Fitting a minibinder to a flavin reductase-like protein

A surface that mixes arginines, small polar groups and hydrophobic side chains poses an awkward chemical problem: a binder has to displace water from it while compensating every charge and hydrogen-bonding group it covers. Here that surface belonged to a flavin reductase-like domain-containing protein from Pseudomonadota, and its partner was a helical minibinder of 74 residues. All the structures and binding outcomes below were predicted by computer, and none was measured.

Target sequence: MTTVTDNVVEGDAATFRGLWRGVGSTVALIATEWEGQRHAMLATAVTSVSMEPPSLLICVNRAASAHDALTRRGAFSLGILGHAVRDLAAAIGRASGPERFAQGDWHGLAAAGRQTDGLPWLGQAQATLFCVTDQRFDYGTHTGLIARIDRAIGTSGDDPLIYCQGSYGRFSAGM

Starting binder: MEKKKLSKEEVKSLKKAVNEFFDKNPDPSDEEFLAFLKEKMKALGASDEQFEEVVRYREETGGLNIGEALDLLL

Modelled complex:
């Protein structure tokens, strides 16, 4: 007879990755501009933090090409993606550097005298949050950015783009 | 076995092959994609270790940013 404690394993990186792949996550499109260059990345390491102020956390691998721009700019857009943009999101993920902006309907946020002025954002996103970083911390391979929501555009949706087990999917309520 | 650095042309060719794969297979299983990627990297002379590094980076970034993984690691 096997007990529950007989199946407990060490929390090493391979175990964690294997189990975490099964966590269905929304796909976000993070973008910023620094020194005249636009940067973007797809991410699932995003969560809300507080409502006072309205805030979120993103975790960015220090090796990611967008990492330094995100930390130096101190502001970024976060595109909330619906399933309808799955193919565009996948194409952005297969691209790198400036090529990520070759597809999609990209805009610059209108100037209002704020840190979020001019941030790139994707018109096809269901909604976009324009964020200002209030705190950052390094941990292991990543930098965490805690950011307040400065401005926003778009709508609430009911058909999110989900990522699980290496595949894009969607939410299906009430199966 | 010595780690081969792929030329800019070889990386560009690999990225093109990846795009073509997804054009023909819009909803592949992860296993199907990784088998394809391993075969193409091997054909360009990349080692099994380089393939595992690409896979590891891709997984650590949620599996979404394959283009960047190829540019950074190859």
């Amino acid at each position: 007879m096997t007990t529950v404690t007989d199946n407990v394993v060490e929390g090493d990186a391979a175990t964690f990755r294997g189990l975490w792949r099964g966590v269905g996550s929304t796909v976000a499109l993070i973008a910023t501009e620094w020194e005249g260059q636009r940067h973007a990345m797809l991410a699932t390491a995003v969560t809300s933090v507080s409502m006072e102020p309205p805030s979120l956390l993103i975790c960015v691998n220090r090796a990611a090409s967008a990492h330094d721009a995100l930390t130096r700019r101190g502001a970024f857009s976060l595109g909330i993606l619906g399933h309808a943009v799955r193919d565009l999101a996948a194409a952005i993920g297969r691209a790198s550097g400036p090529e990520r902006f070759a597809q999609g309907d990209w805009h610059g946020l209108a100037a209002a005298g704020r840190q979020t002025d001019g941030l790139p954002w994707l018109g096809q996103a269901q909604a976009t949050l324009f964020c200002v970083t209030d705190q950052r911390f390094d941990y292991g391979t990543h930098t965490g950015l805690i950011a307040r929501i400065d401005r926003a555009i778009g709508t609430s949706g009911d058909d999110p783009l989900i990522y699980c087990q290496g595949s894009y999917g969607r939410f299906s309520a009430g199966m | 076995m010595e780690k081969k650095k792929l030329s800019k042309e070889e990386v560009k060719s690999l990225k093109k092959a990846v795009n073509e794969f997804f054009d023909k297979n819009p909803d592949p299983s992860d296993e199907e994609f990784l088998a394809f990627l391993k075969e193409k990297m091997k054909a360009l002379g990349a080692s099994d270790e380089q393939f595992e590094e690409v896979v590891r980076y891709r997984e650590e970034t949620g599996g979404l940013n394959i283009g960047e993984a190829l540019d950074l690691l190859l």

The first mutant carried Phe22Trp, in the binder's first helix, where the phenylalanine lay against target Arg94. Computed binding hardly moved, and Phe22 stayed. Tryptophan rested on the same arginine, suggesting that either ring could supply the flat surface.

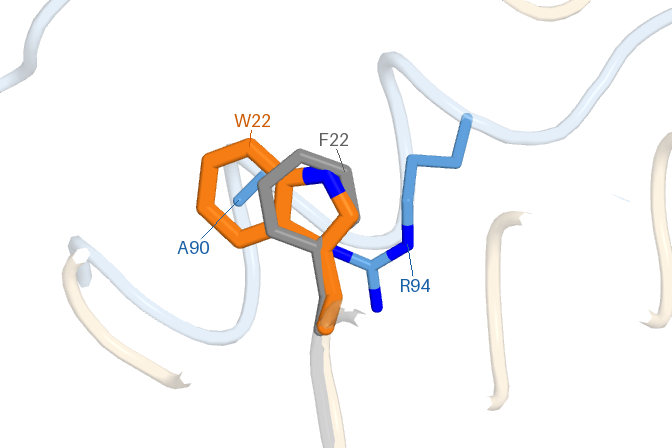
Phe22Trp beside target Ala90 and Arg94, with the old side chain gray, the new one orange and target residues blue. Each close-up shows one of several predicted models, with close polar atoms joined by dashes; the discussion ignores those that don't recur across predictions.

Asp27Glu lengthened a binder loop residue that formed a salt bridge with target Arg86. Predicted affinity was about the same, so the mutation was left behind. Glutamate kept the bridge and added some packing against the arginine, apparently to little effect.

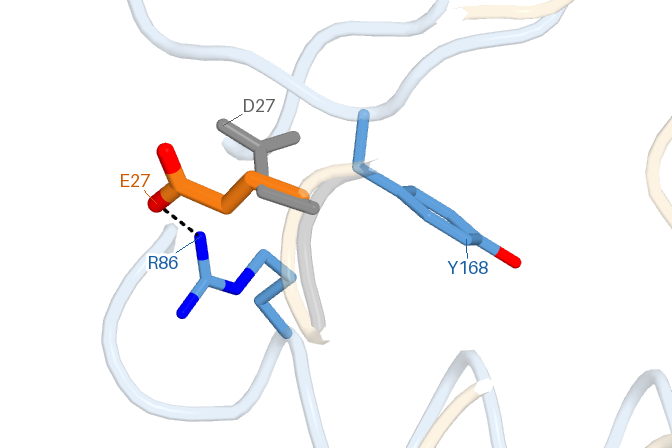
Asp27Glu with target Arg86 and Tyr168.

In the binder's fourth helix, Glu68Asp shortened an acid that touched target Ala64 and Ser65, hydrogen-bonded to that serine's side chain and backbone, and paired with Arg100. Computed binding went up, making this the best design so far. Aspartate retained the serine and arginine interactions, although the Ala64 contact and a few polar contacts elsewhere disappeared. Perhaps the shorter side chain held the same partners with less flexibility to give up.

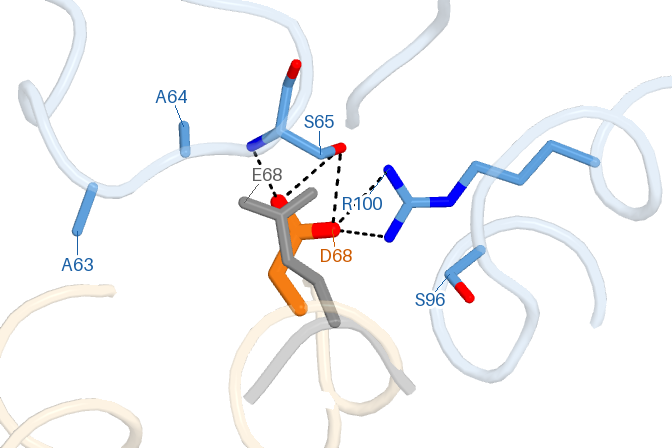
Glu68Asp among target Ala64, Ser65, Ser96 and Arg100.

With Asp68 in place, Phe22Asp exchanged the ring lying on target Arg94 for a carboxylate. Predicted affinity fell sharply, and the mutant was dropped. A salt bridge to Arg94 did form, but since tryptophan had been tolerated, broad packing probably mattered more here than charge pairing.

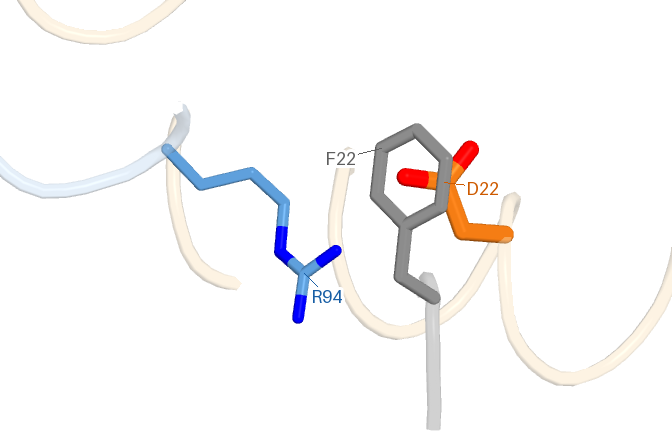
Phe22Asp next to target Arg94.

Leu64Glu altered the loop before the binder's fourth helix, where leucine nestled among target Leu42, Ala43, Tyr163 and Tyr168. This was a far poorer predicted binder and was discarded. It could not be placed reliably on the target, plausibly because burying a charge among those hydrophobic groups cost too much.

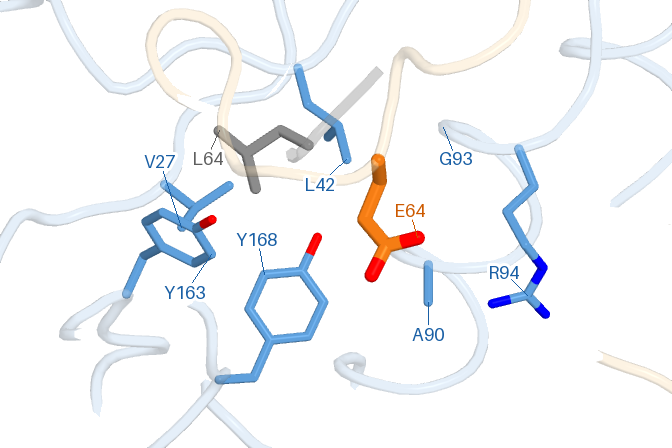
Leu64Glu with target residues including Leu42, Tyr163 and Tyr168.

Next door, Asn65Ser trimmed a binder residue that touched target Met41 and Leu42 and hydrogen-bonded to the Leu42 backbone. Computed binding went down steeply, so asparagine remained. The serine bonded instead to target Arg100 and the backbone of Gly93, which seemingly could not replace the hold on the Leu42 strand.

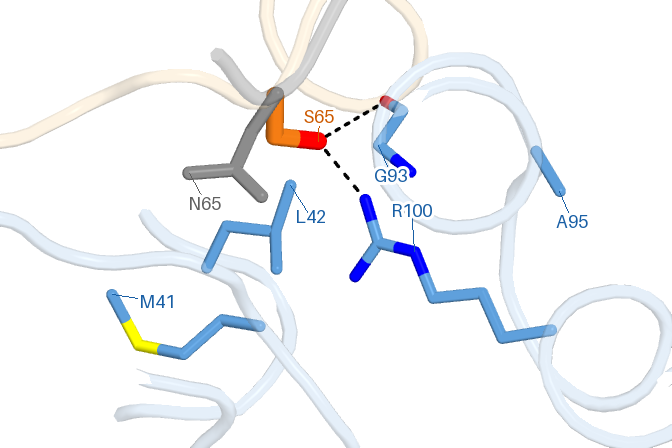
Asn65Ser amid target Met41, Leu42, Gly93 and Arg100.

Arg58Ile, in the binder's third helix, replaced a residue with no lasting target contact. The mutation was predicted to strengthen binding and was carried forward. Isoleucine made no persistent contact either, so the interface does not explain the gain; an effect within the binder itself is possible.

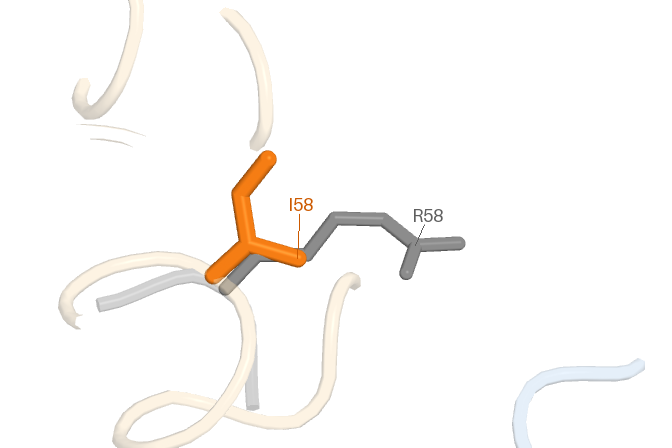
Arg58Ile, with no target residue near enough to draw.

The next mutant combined Phe22Trp, Leu64Tyr and Asp68Trp. On the target, the old residues had touched Arg94, the patch around Leu42, and Ser65 and Arg100, respectively. Predicted affinity dropped a long way, and none was kept. No dependable binding arrangement emerged. Phe22Trp had been neutral alone, which cast suspicion on the added bulk at 64 and 68 without separating the two.

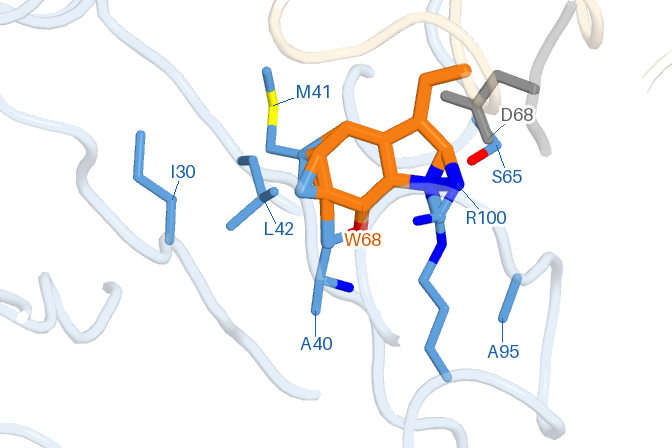
Asp68Trp with nearby target residues, including Met41, Leu42, Ser65 and Arg100.

Asn19Tyr, Thr61Gln and Gly67Trp also came together. Binder Asn19 had hydrogen-bonded to target Arg94, Thr61 had grazed target Asn61, and Gly67 had made a backbone hydrogen bond with target Gly93. The set was predicted to destabilize the complex greatly and was abandoned. The binder's position became uncertain. Tryptophan may have crowded the close approach of the two backbones, though no mutation was tested alone.

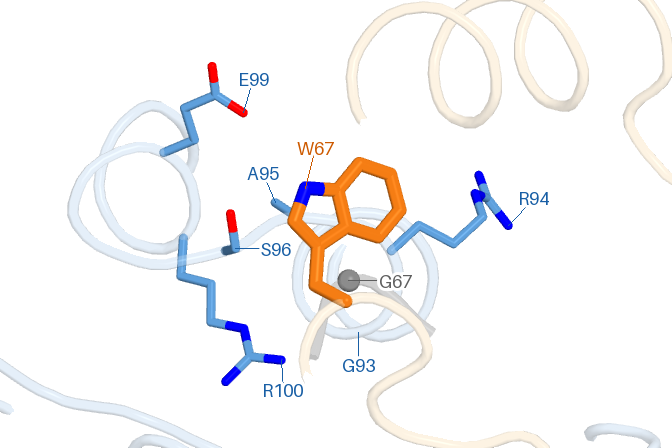
Gly67Trp near target Gly93, Arg94, Ala95 and Ser96.

Lys4Arg, Asp23Glu and Ile66Leu followed. Of these binder positions only Ile66 steadily engaged the target, leaning on Arg94 and bonding backbone to backbone with Gly93. Computed binding was essentially unchanged, and the set was not adopted. Leucine reproduced both contacts, as might be expected from a hydrophobic residue of equal size.

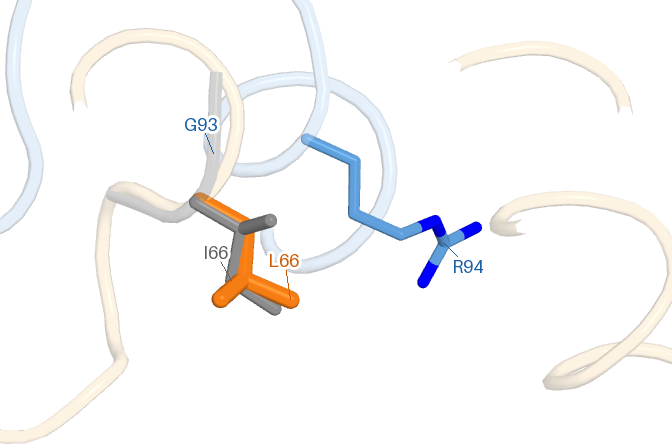
Ile66Leu beside target Gly93 and Arg94.

Ile66Leu then appeared with Thr61Asp and Leu72Arg. Binder Ile66 still met target Gly93 and Arg94, Thr61 only brushed target Asn61, and Leu72 had no regular partner. Predicted affinity rose, and all three entered the best design so far. Leu66 preserved the old contacts, Asp61 had no steady ones, and Arg72 just reached target Ala63. These contacts leave the gain unexplained, and no single mutation can take the credit.

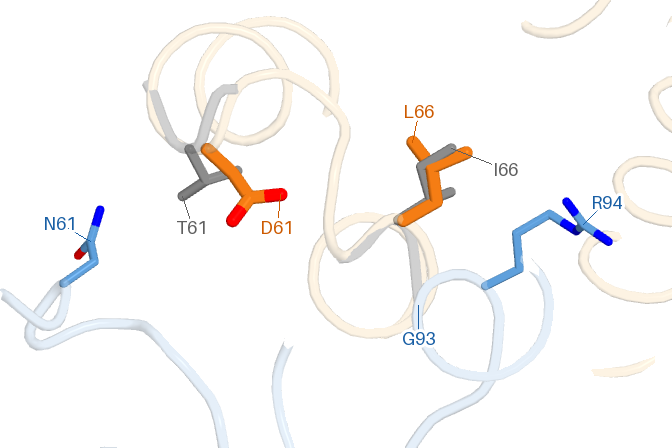
Ile66Leu and Thr61Asp with target Asn61, Gly93 and Arg94.

On that background, Leu64Tyr was tried alone, replacing the leucine seated against target Leu42, Ala43, Tyr163 and Tyr168. It was predicted to weaken binding severely, and leucine stayed. Tyrosine gained hydrogen bonds to target Thr44 but lost contact with Tyr168. The new bonds apparently could not offset a poorer fit.

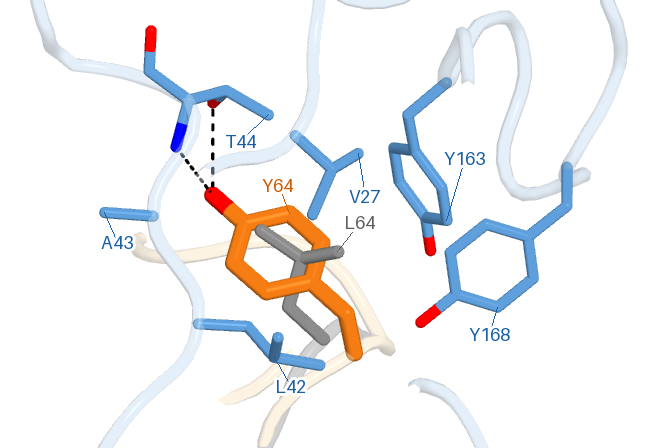
Leu64Tyr among target Leu42, Ala43, Thr44, Tyr163 and Tyr168.

Leu64Phe put a ring without the hydroxyl against the same patch. Computed binding again went far down, and the mutant was set aside. Phenylalanine touched target Leu42, Thr44 and Tyr163 but missed Ala43 and Tyr168. Together with the glutamate and tyrosine results, this suggested that leucine's branched shape mattered as well as its hydrophobicity.

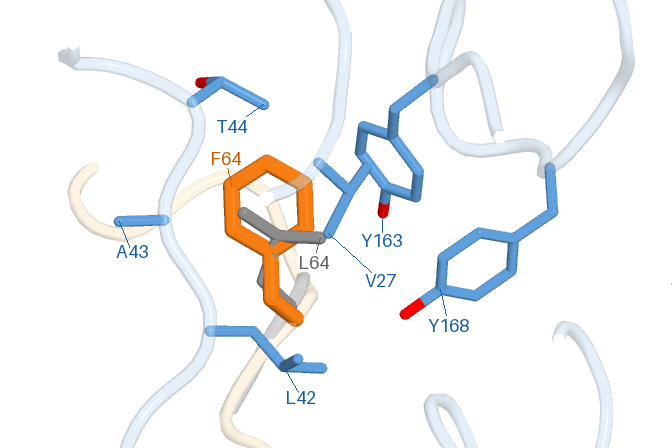
Leu64Phe among target Leu42, Ala43, Thr44, Tyr163 and Tyr168.

Leu66Phe enlarged the binder residue that lay on target Arg94 and shared a backbone bond with Gly93. The result was a poorer predicted binder, so Leu66 was retained. Both contacts survived and offer no clear explanation, although the ring may have fitted less comfortably than leucine or isoleucine.

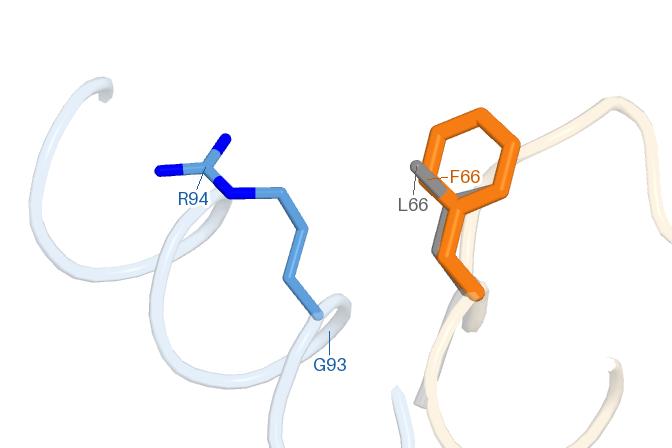
Leu66Phe beside target Gly93 and Arg94.

In the binder's second helix, Asp30Glu extended the acid paired with target Arg21. Predicted affinity held roughly level, and aspartate stayed. The salt bridge persisted, presumably because the flexible arginine could accommodate either length.

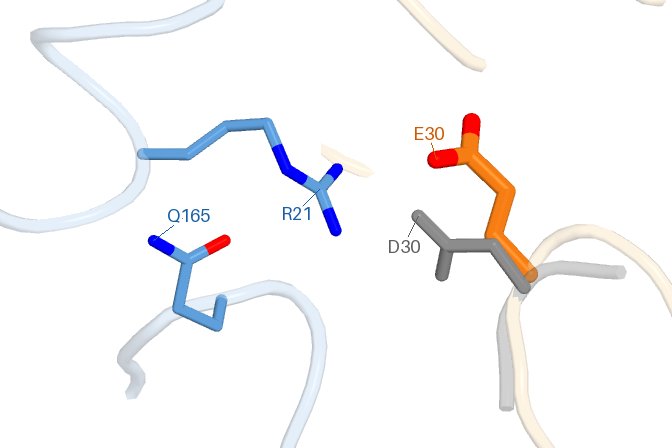
Asp30Glu with target Arg21 and Gln165.

Asp27Glu came up again, with the binder's aspartate now hydrogen-bonded to target Ser167. It made no appreciable difference to computed binding and was not kept. Glutamate paired with target Arg86 instead, in what looked like an even trade.

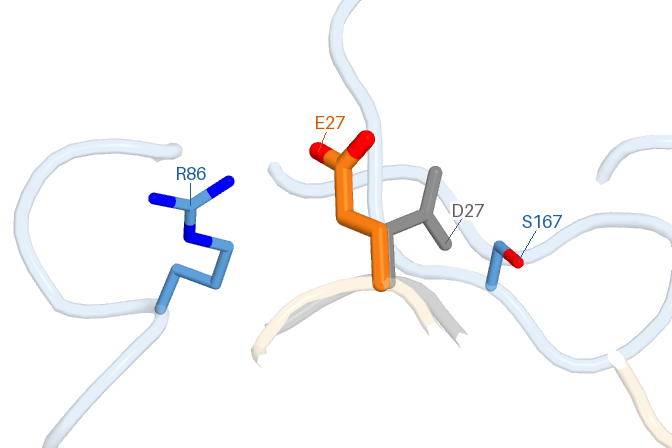
Asp27Glu with target Arg86 and Ser167.

Lys42Ser removed a charge from the binder's second helix, at a position with no sustained target contact. The mutant was about as good a predicted binder as its parent, and lysine remained. Serine likewise found no partner, and the loss of a backbone bond between binder Gly67 and target Arg94 had no evident cost.

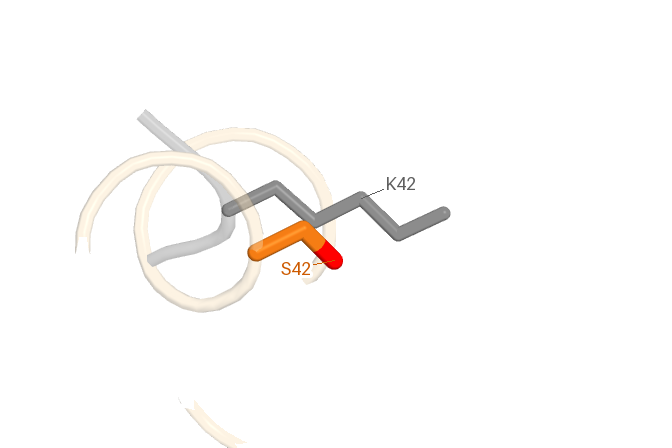
Lys42Ser, with no target residue close enough to show.

Asn65Lys placed a long, positive side chain where the binder's asparagine touched target Leu42 and bonded to its backbone. Predicted affinity fell heavily, and the mutation was rejected. Lysine lay against target Met41 without that bond, while binder Asp68 lost its packing on target Ser65. As with serine, losing the link to Leu42 was a likely cause.

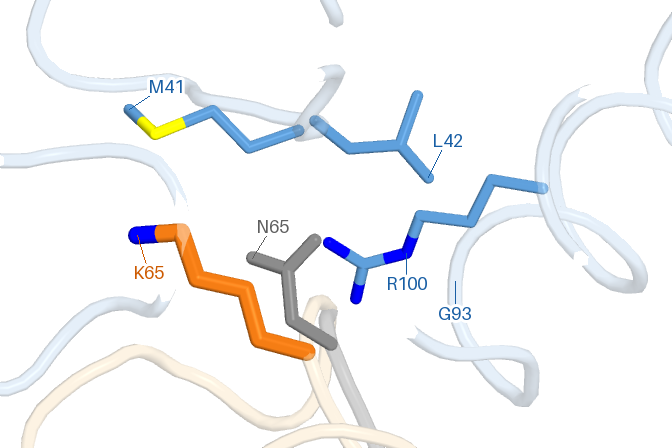
Asn65Lys amid target Met41, Leu42, Gly93 and Arg100.

The best design overall carried Glu68Asp, Arg58Ile and the jointly introduced Thr61Asp, Ile66Leu and Leu72Arg. It was a far better predicted binder than the starting design, with a confidently modelled interface.

Final binder: MEKKKLSKEEVKSLKKAVNEFFDKNPDPSDEEFLAFLKEKMKALGASDEQFEEVVRYIEEDGGLNLGDALDRLL

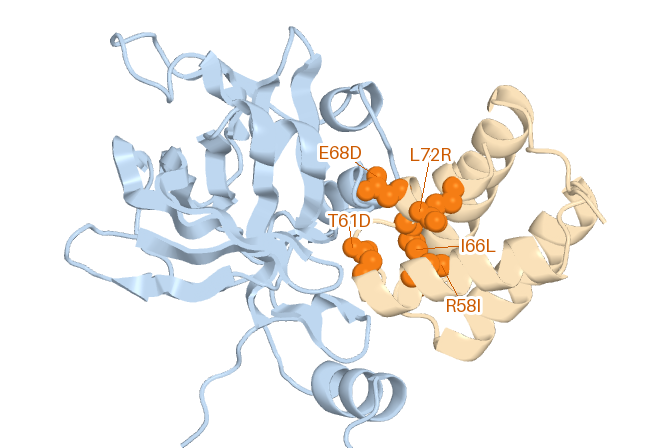
The whole final complex, with the target pale blue, the binder pale orange and side chains that differ from the start as orange spheres.

Against this target, the predictions favor an interface centred on binder residues 64 to 68. They prefer leucine at 64 for the patch formed by target Leu42, Ala43, Tyr163 and Tyr168, and asparagine at 65 to hydrogen-bond to the Leu42 backbone. Leucine or isoleucine suits 66, against target Arg94. Glycine at 67 sits backbone to backbone with target Gly93 and Arg94 and is probably worth keeping, though it was never changed alone. At 68, aspartate is favored over glutamate for engaging target Ser65 and Arg100.

Around that core, the predictions favor an aromatic ring at binder position 22 to cover target Arg94, and accept either acid at 27 and 30. Positions with little or no target contact also deserve attention, as Ile58 showed. The changes to avoid are an acid or an aromatic ring at 64, serine or lysine at 65, phenylalanine at 66 and aspartate at 22. In these models, a new salt bridge at 22 or new hydrogen bonds at 64 did not make up for replacing a well-fitted nonpolar side chain.